Nanobody recognition of a Burkholderiales N-acetyltransferase

The target is an N-acetyltransferase from Burkholderiales.

Target sequence: MEVTDNPQRQQFELRLDGQVAAIAQYRLQGDTIYFTHTEVQPGHEGQGLGSKIAKGALDNVKGRNLQVVAQCEFIAGYIAKHPEYGALLVK

Starting nanobody, numbered sequentially along the chain: DVQLQESGGGLVQAGGSLRLSCAASGSISSFFIKGWWRQAPGKEREFVARISSGGNTELADSVKGRFTISIDSAENTLALQMNRLKPEDTAVYYCFAIDPHMYWGQGTQVTVSS

Predicted complex (target, then binder):
């Protein structure tokens, strides 16, 4: 199970059984990524996929030395619960 | 630039209560996510509690049932009510906010004696 970046659609995607099960939409401006919406697809709720897409997206961003603006509540809430990602947020 | 200042820490006996407050230079109720982290000596920071702009709250399992997070709109503060304190709650407590940028204060020491 892998979280991948889809720049054409401006979103990270998590696939389960070949189908997109969760997304984290973004807007990239320079070295700053703005997370705008996170969604677990219908029928996939209750399996921690939101946390998995958040983790995968933030790990990807960290590896690219991008800064984060958390405009969606899910990403902001995930970072709040996992302070190791706090350094990514733009001050 | 948002400024956060914690207060209310101190020394308390196990089983006791403390109330922490976090004053903000902007309207605390408008912050997207706000809450408390803590850091015990030699450990990494850990999540304690958060409240969203919609009023939804979440607490860490280790403090659920003992701690309550709230906003005092009249005083423009974020509060953490800590009841039935245990020695393992000893830590520096940090107020944080995300809106959508990250802010946190200098911390306030809570020490729980046995």
């Amino acid at each position: 199970m892998e979280v991948t970046d889809n720049p054409q659609r401006q979103q990270f995607e998590l696939r389960l059984d070949g189908q997109v099960a969760a997304i984290a939409q973004y807007r990239l401006q320079g070295d700053t990524i703005y997370f705008t919406h996170t969604e677990v697809q219908p029928g996939h709720e209750g399996q921690g996929l939101g946390s998995k897409i958040a983790k995968g997206a933030l790990d990807n961003v960290k590896g690219r030395n991008l800064q984060v603006v958390a405009q969606c509540e899910f990403i902001a809430g995930y970072i709040a619960k996992h302070p190791e990602y706090g350094a990514l947020l733009v001050k | 630039d948002v400024q956060l200042q914690e207060s209310g820490g101190g020394l308390v006996q196990a089983g006791g209560s403390l109330r922490l407050s976090c004053a903000a230079s902007g309207s605390i109720s408008s912050f997207f996510i706000k809450g408390w982290w803590r850091q015990a000596p030699g450990k990494e920071r850990e999540f304690v509690a958060r409240i969203s702009s919609g009023g939804n709250t979440e607490l860490a399992d280790s403090v659920k049932g003992r701690f309550t997070i709230s906003i005092d709109s009249a005083e423009n503060t974020l509060a953490l009510q800590m009841n039935r304190l245990k020695p393992e709650d000893t830590a520096v407590y940090y107020c944080f906010a995300i809106d959508p940028h990250m802010y946190w204060g200098q911390g306030t020491q809570v020490t729980v004696s046995s």

All structures here are models, and every statement about binding is a prediction drawn from them, not a measurement.

The first mutant carries I98E in the nanobody's CDR3. Its parent, the best design so far, is the starting sequence, which has no reliable docked position, so I98 has no assignable contacts. The mutant is predicted to underperform the parent. It also fails to dock convincingly, leaving no contacts to explain the loss.

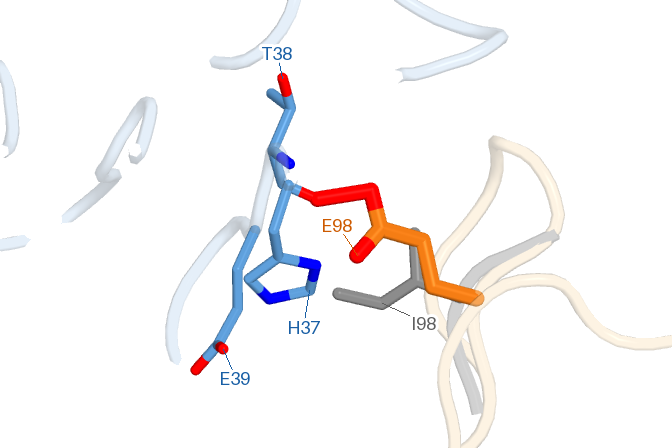
I98E near target H37, T38 and E39, with the old binder laid onto the new pose, the old side chain gray, the new one orange and target residues blue. Throughout, dashed lines are the polar contacts of just the one model drawn; the text follows the consensus of the predictions, so the two can differ.

I98L changes the branching of the same side chain while keeping it hydrophobic. Predicted affinity is lower than the parent's. The placement remains uncertain, and isoleucine stays.

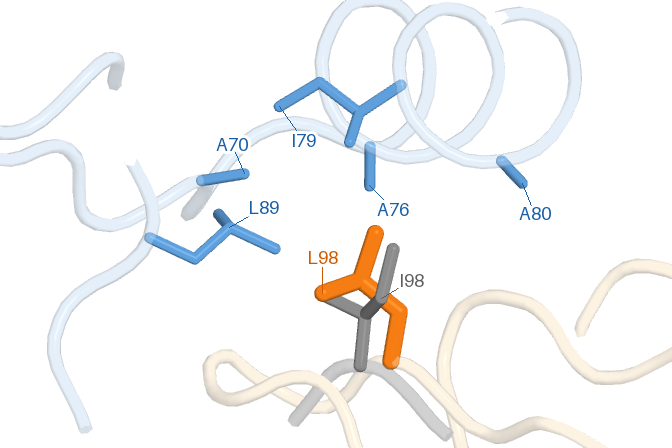
I98L with target A70, A76, I79, A80 and L89.

F32V shrinks an aromatic CDR1 residue that likewise has no defined partner. When it is introduced, predicted binding holds about steady. No dependable complex emerges, and the parent is kept.

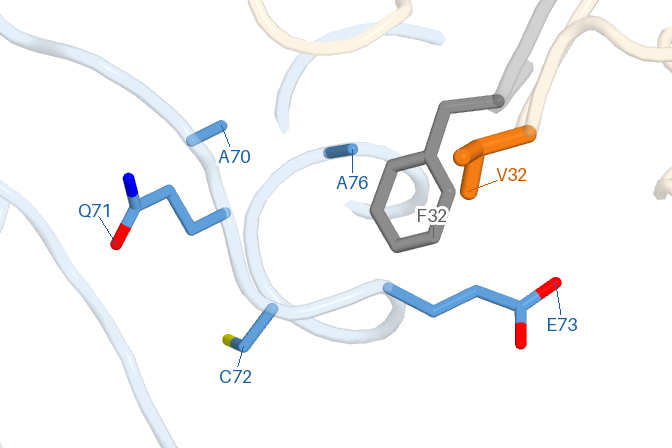
F32V with target A70, Q71, C72, E73 and A76.

H101G removes a CDR3 side chain, again one without established contacts. This mutant is predicted to outperform the parent by a wide margin. The nanobody now has a credible pose, in which the G101 backbone hydrogen-bonds to the backbone of target V90. Glycine's small size and flexibility probably let the loop approach the target's C-terminal segment. The mutant becomes the parent.

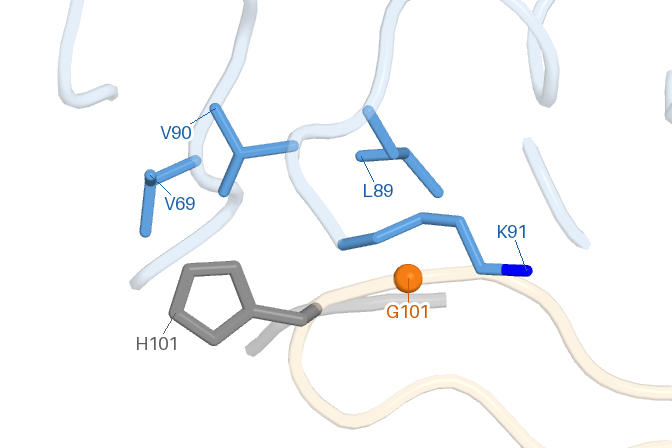
H101G with target V69, L89, V90 and K91.

The next mutant combines I33V in CDR1, S53K in CDR2 and P100L in CDR3. In the parent, I33 rests on the target's helical A76, S53 has no lasting contact, and P100 lies against target V90. Predicted affinity is higher, and all three replacements are carried forward.

V33 touches target A76 and G77, while K53 finds no stable partner. L100 packs against target V69, V90 and K91 and forms backbone hydrogen bonds with V90 and K91. Elsewhere, binder R50 gains packing and a backbone-directed hydrogen bond at target G77, and binder F32 leaves target C72, E73 and A76. Leucine supplies a backbone NH that proline lacks, which may favor the pairing, but no single replacement can be credited.

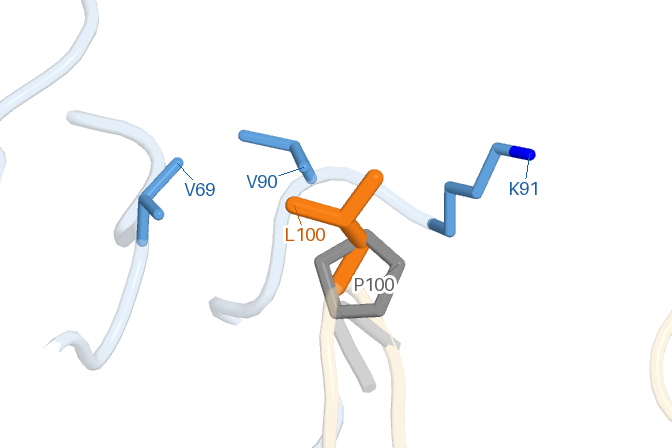
P100L with target V69, V90 and K91.

M102L alters a CDR3 residue that leans on target P83. With it, modelled binding is essentially unchanged. L102 keeps P83 and reaches target G86, and binder F32 regains target C72. Either nonpolar side chain appears adequate here, and methionine is retained.

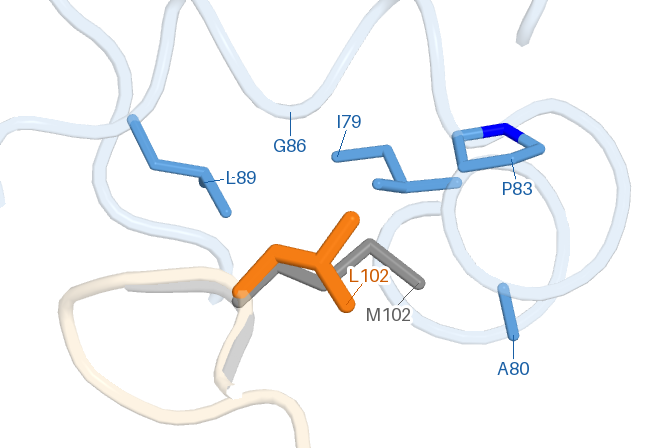
M102L with target I79, A80, P83, G86 and L89.

F32Y, I98F and L100W enlarge three residues together. In the parent, F32 touches target Q71, I98 sits on the helix at A76, I79 and A80, and L100 holds V69, V90 and K91. The mutant is predicted to fall far short of the parent and is dropped. It has no trustworthy pose. Larger rings may crowd a close-fitting surface, though the responsibility cannot be divided among them.

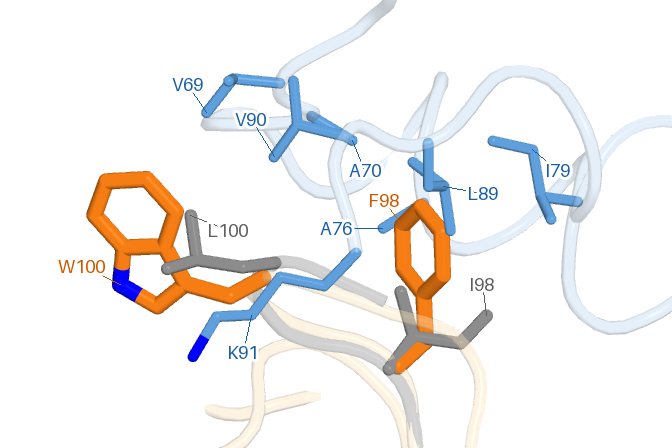
I98F and L100W, laid onto the earlier design's pose, with target V69, A70, A76, I79, L89, V90 and K91.

L100I puts an isomer in place of the leucine that packs on target V69 and pairs with the V90 and K91 backbone. Predicted affinity is lower, so leucine stays. I100 still touches V90 and K91 but loses V69 and the backbone hydrogen bonds. Branching next to the main chain plausibly shortens its reach and hinders the pairing.

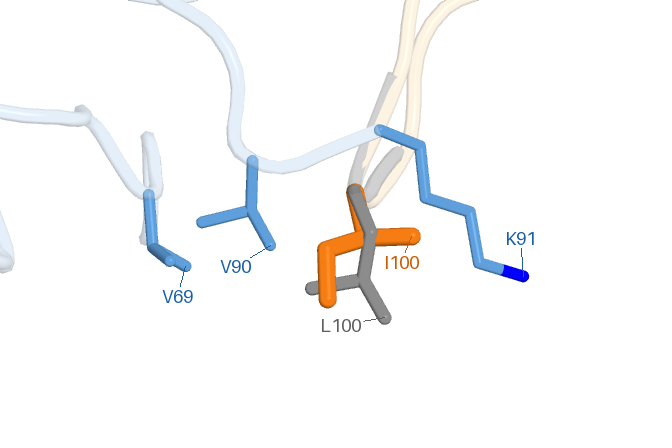
L100I with target V69, V90 and K91.

L100D places a carboxylate at that same contact with V69, V90 and K91. When it is introduced, predicted binding declines sharply, and the parent stands. The model no longer settles on a pose. Despite the nearby lysine, a short charged group is probably a poor match for two valines.

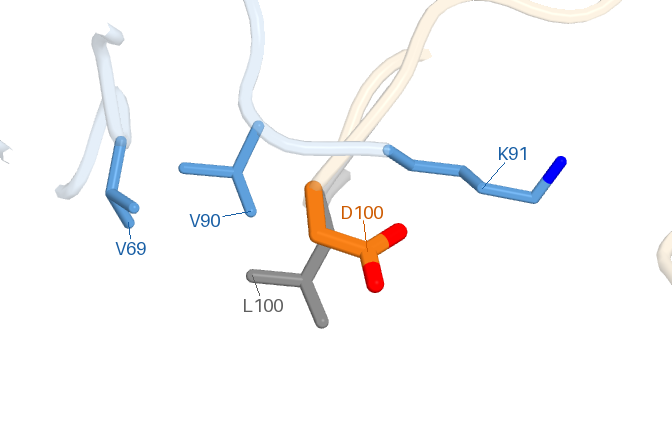
L100D with target V69, V90 and K91.

Another mutant joins F32V, G101S and M102L. The parent's F32 contacts target Q71, G101 only grazes L89 and K91, and M102 rests on P83. The combination is predicted to perform like the parent and is not adopted. V32 packs against target E73 and A76, S101 remains at the edge of L89 and K91, and L102 covers P83 and G86. An even result could mean three neutral replacements or opposing effects.

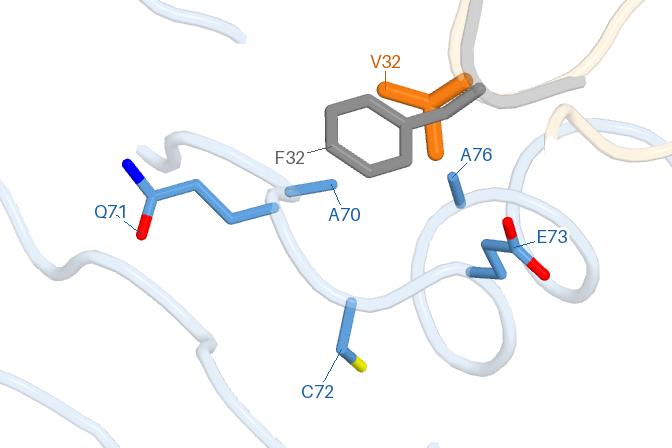
F32V with target A70, Q71, C72, E73 and A76.

G101E adds a long acidic side chain where glycine just brushes target L89 and K91. Predicted affinity is far lower, and the mutant is set aside. No well-defined complex remains. A residue with so little contact may matter chiefly through the space or loop shape it allows.

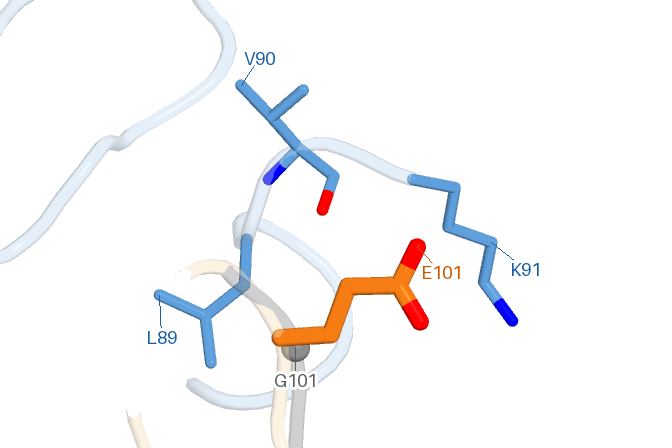
G101E with target L89, V90 and K91.

G101S alone makes a smaller addition beside target L89 and K91. With this replacement, predicted binding drops steeply, so glycine is kept. S101 hydrogen-bonds to the backbone of target V90, but binder L100 loses its packing on V69 and K91 and its backbone bond to K91. Serine seems to disturb its neighbor's fit. The earlier triple mutant tolerated it, so the penalty apparently depends on the surrounding sequence.

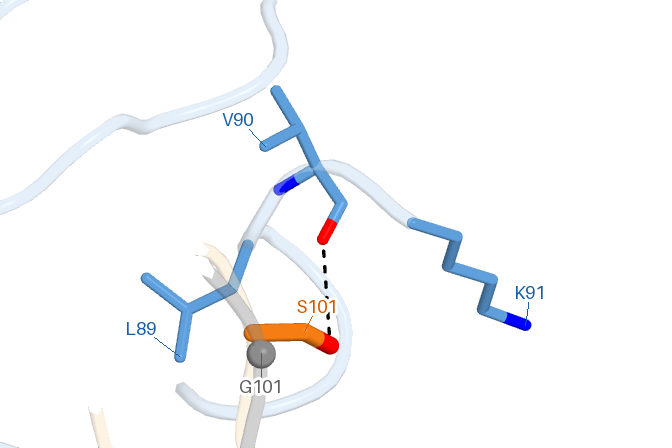
G101S with target L89, V90 and K91.

F32V is now made alone in the current parent, where phenylalanine touches target Q71 in a loop. The mutant is predicted to outperform the parent and takes its place. V32 lies against E73 and A76, suggesting that a compact side chain fits the helix better. The same replacement made little difference in the starting design, perhaps because there was no settled interface to refine. Its benefit may also have offset the serine in the triple mutant.

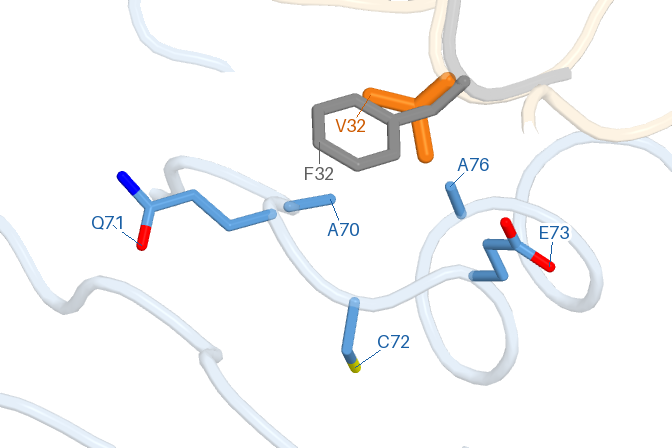
F32V with target A70, Q71, C72, E73 and A76.

F96L removes a CDR3 aromatic ring that packs on target A80. Predicted affinity is much lower, and phenylalanine is retained. L96 still touches A80 and binder M102 picks up target G86, but binder I98 loses target A76. The ring may brace CDR3 against the helix, although these modest contact changes do not fully explain so large a loss.

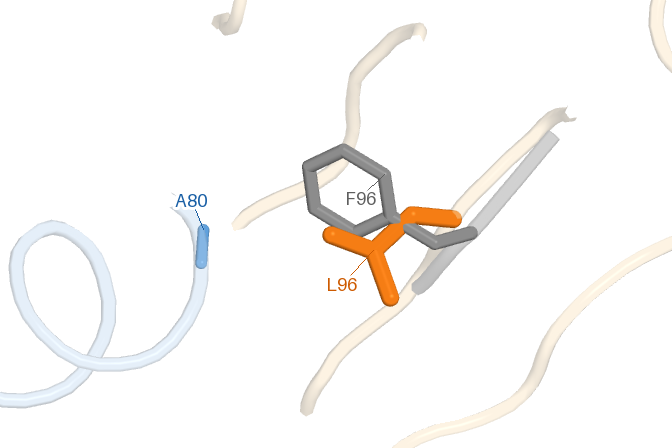
F96L with target A80.

V32N, R50D and Y103W change one residue in each CDR. In the parent, V32 packs on target E73 and A76, R50 lies against G77 and hydrogen-bonds to its backbone, and Y103 scarcely reaches K91. When the three are introduced, predicted binding declines, and none is kept.

N32 retains target A76 and hydrogen-bonds to the A70 backbone but gives up E73. D50 trades G77 for a salt bridge with target K81, and W103 stays peripheral. The new polar bonds may not repay the lost helix contacts, but the individual effects are unresolved.

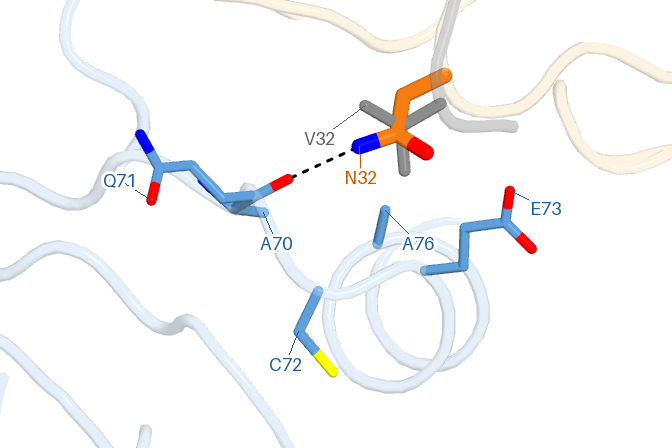
V32N with target A70, Q71, C72, E73 and A76.

I98V shortens the side chain that sits on target A76, I79 and A80. This mutant is predicted to perform like the parent, which is retained. V98 keeps both alanines and loses I79, while binder W104 gains target P83. Covering the alanines may be enough, or the new contact may compensate.

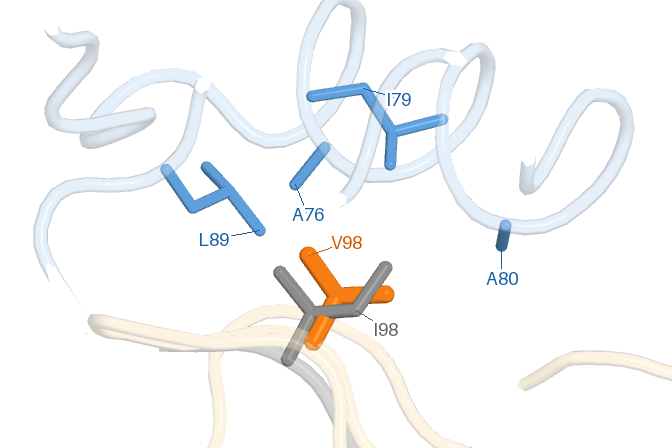
I98V with target A76, I79, A80 and L89.

The best design overall carries F32V, I33V, S53K, P100L and H101G. It has a confidently modelled interface and is predicted to bind far better than the starting nanobody.

Final sequence: DVQLQESGGGLVQAGGSLRLSCAASGSISSFVVKGWWRQAPGKEREFVARISKGGNTELADSVKGRFTISIDSAENTLALQMNRLKPEDTAVYYCFAIDLGMYWGQGTQVTVSS

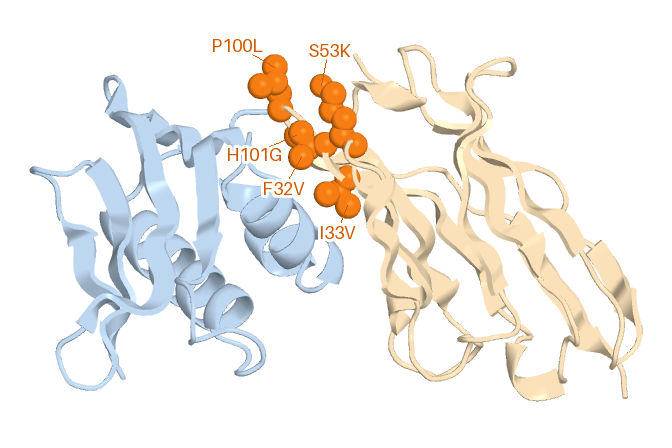
The whole final complex, with the target pale blue, the binder pale orange and side chains that differ from the start as orange spheres.

The predictions favor a binder that covers the target's helical surface from E73 to P83 and pairs with its C-terminal backbone. The small target residues A76, G77 and A80 take close nonpolar packing, supplied by valines at binder positions 32 and 33, isoleucine or valine at 98, and phenylalanine at 96. Methionine or leucine at 102 covers target P83. Leucine at 100 reaches target V69 and bonds to the backbone of V90 and K91, with glycine the preferred neighbor at 101.

Polar contacts border this core in the final model. Binder S52 and G54 hydrogen-bond to target E73, R50 to the G77 backbone, and framework W37 to the A80 backbone. Binder E58 forms a salt bridge with target K81, against which W37 and F47 also pack. None of these positions was varied alone, so their importance is inferred from the structure.

The predictions disfavor acidic residues at 100 and 101, isoleucine at 100, leucine at 96, and simultaneous enlargement of 32, 98 and 100. Even serine at 101 is a risk. They favor preserving the helix packing and the backbone pairing over adding a polar bond that disturbs either.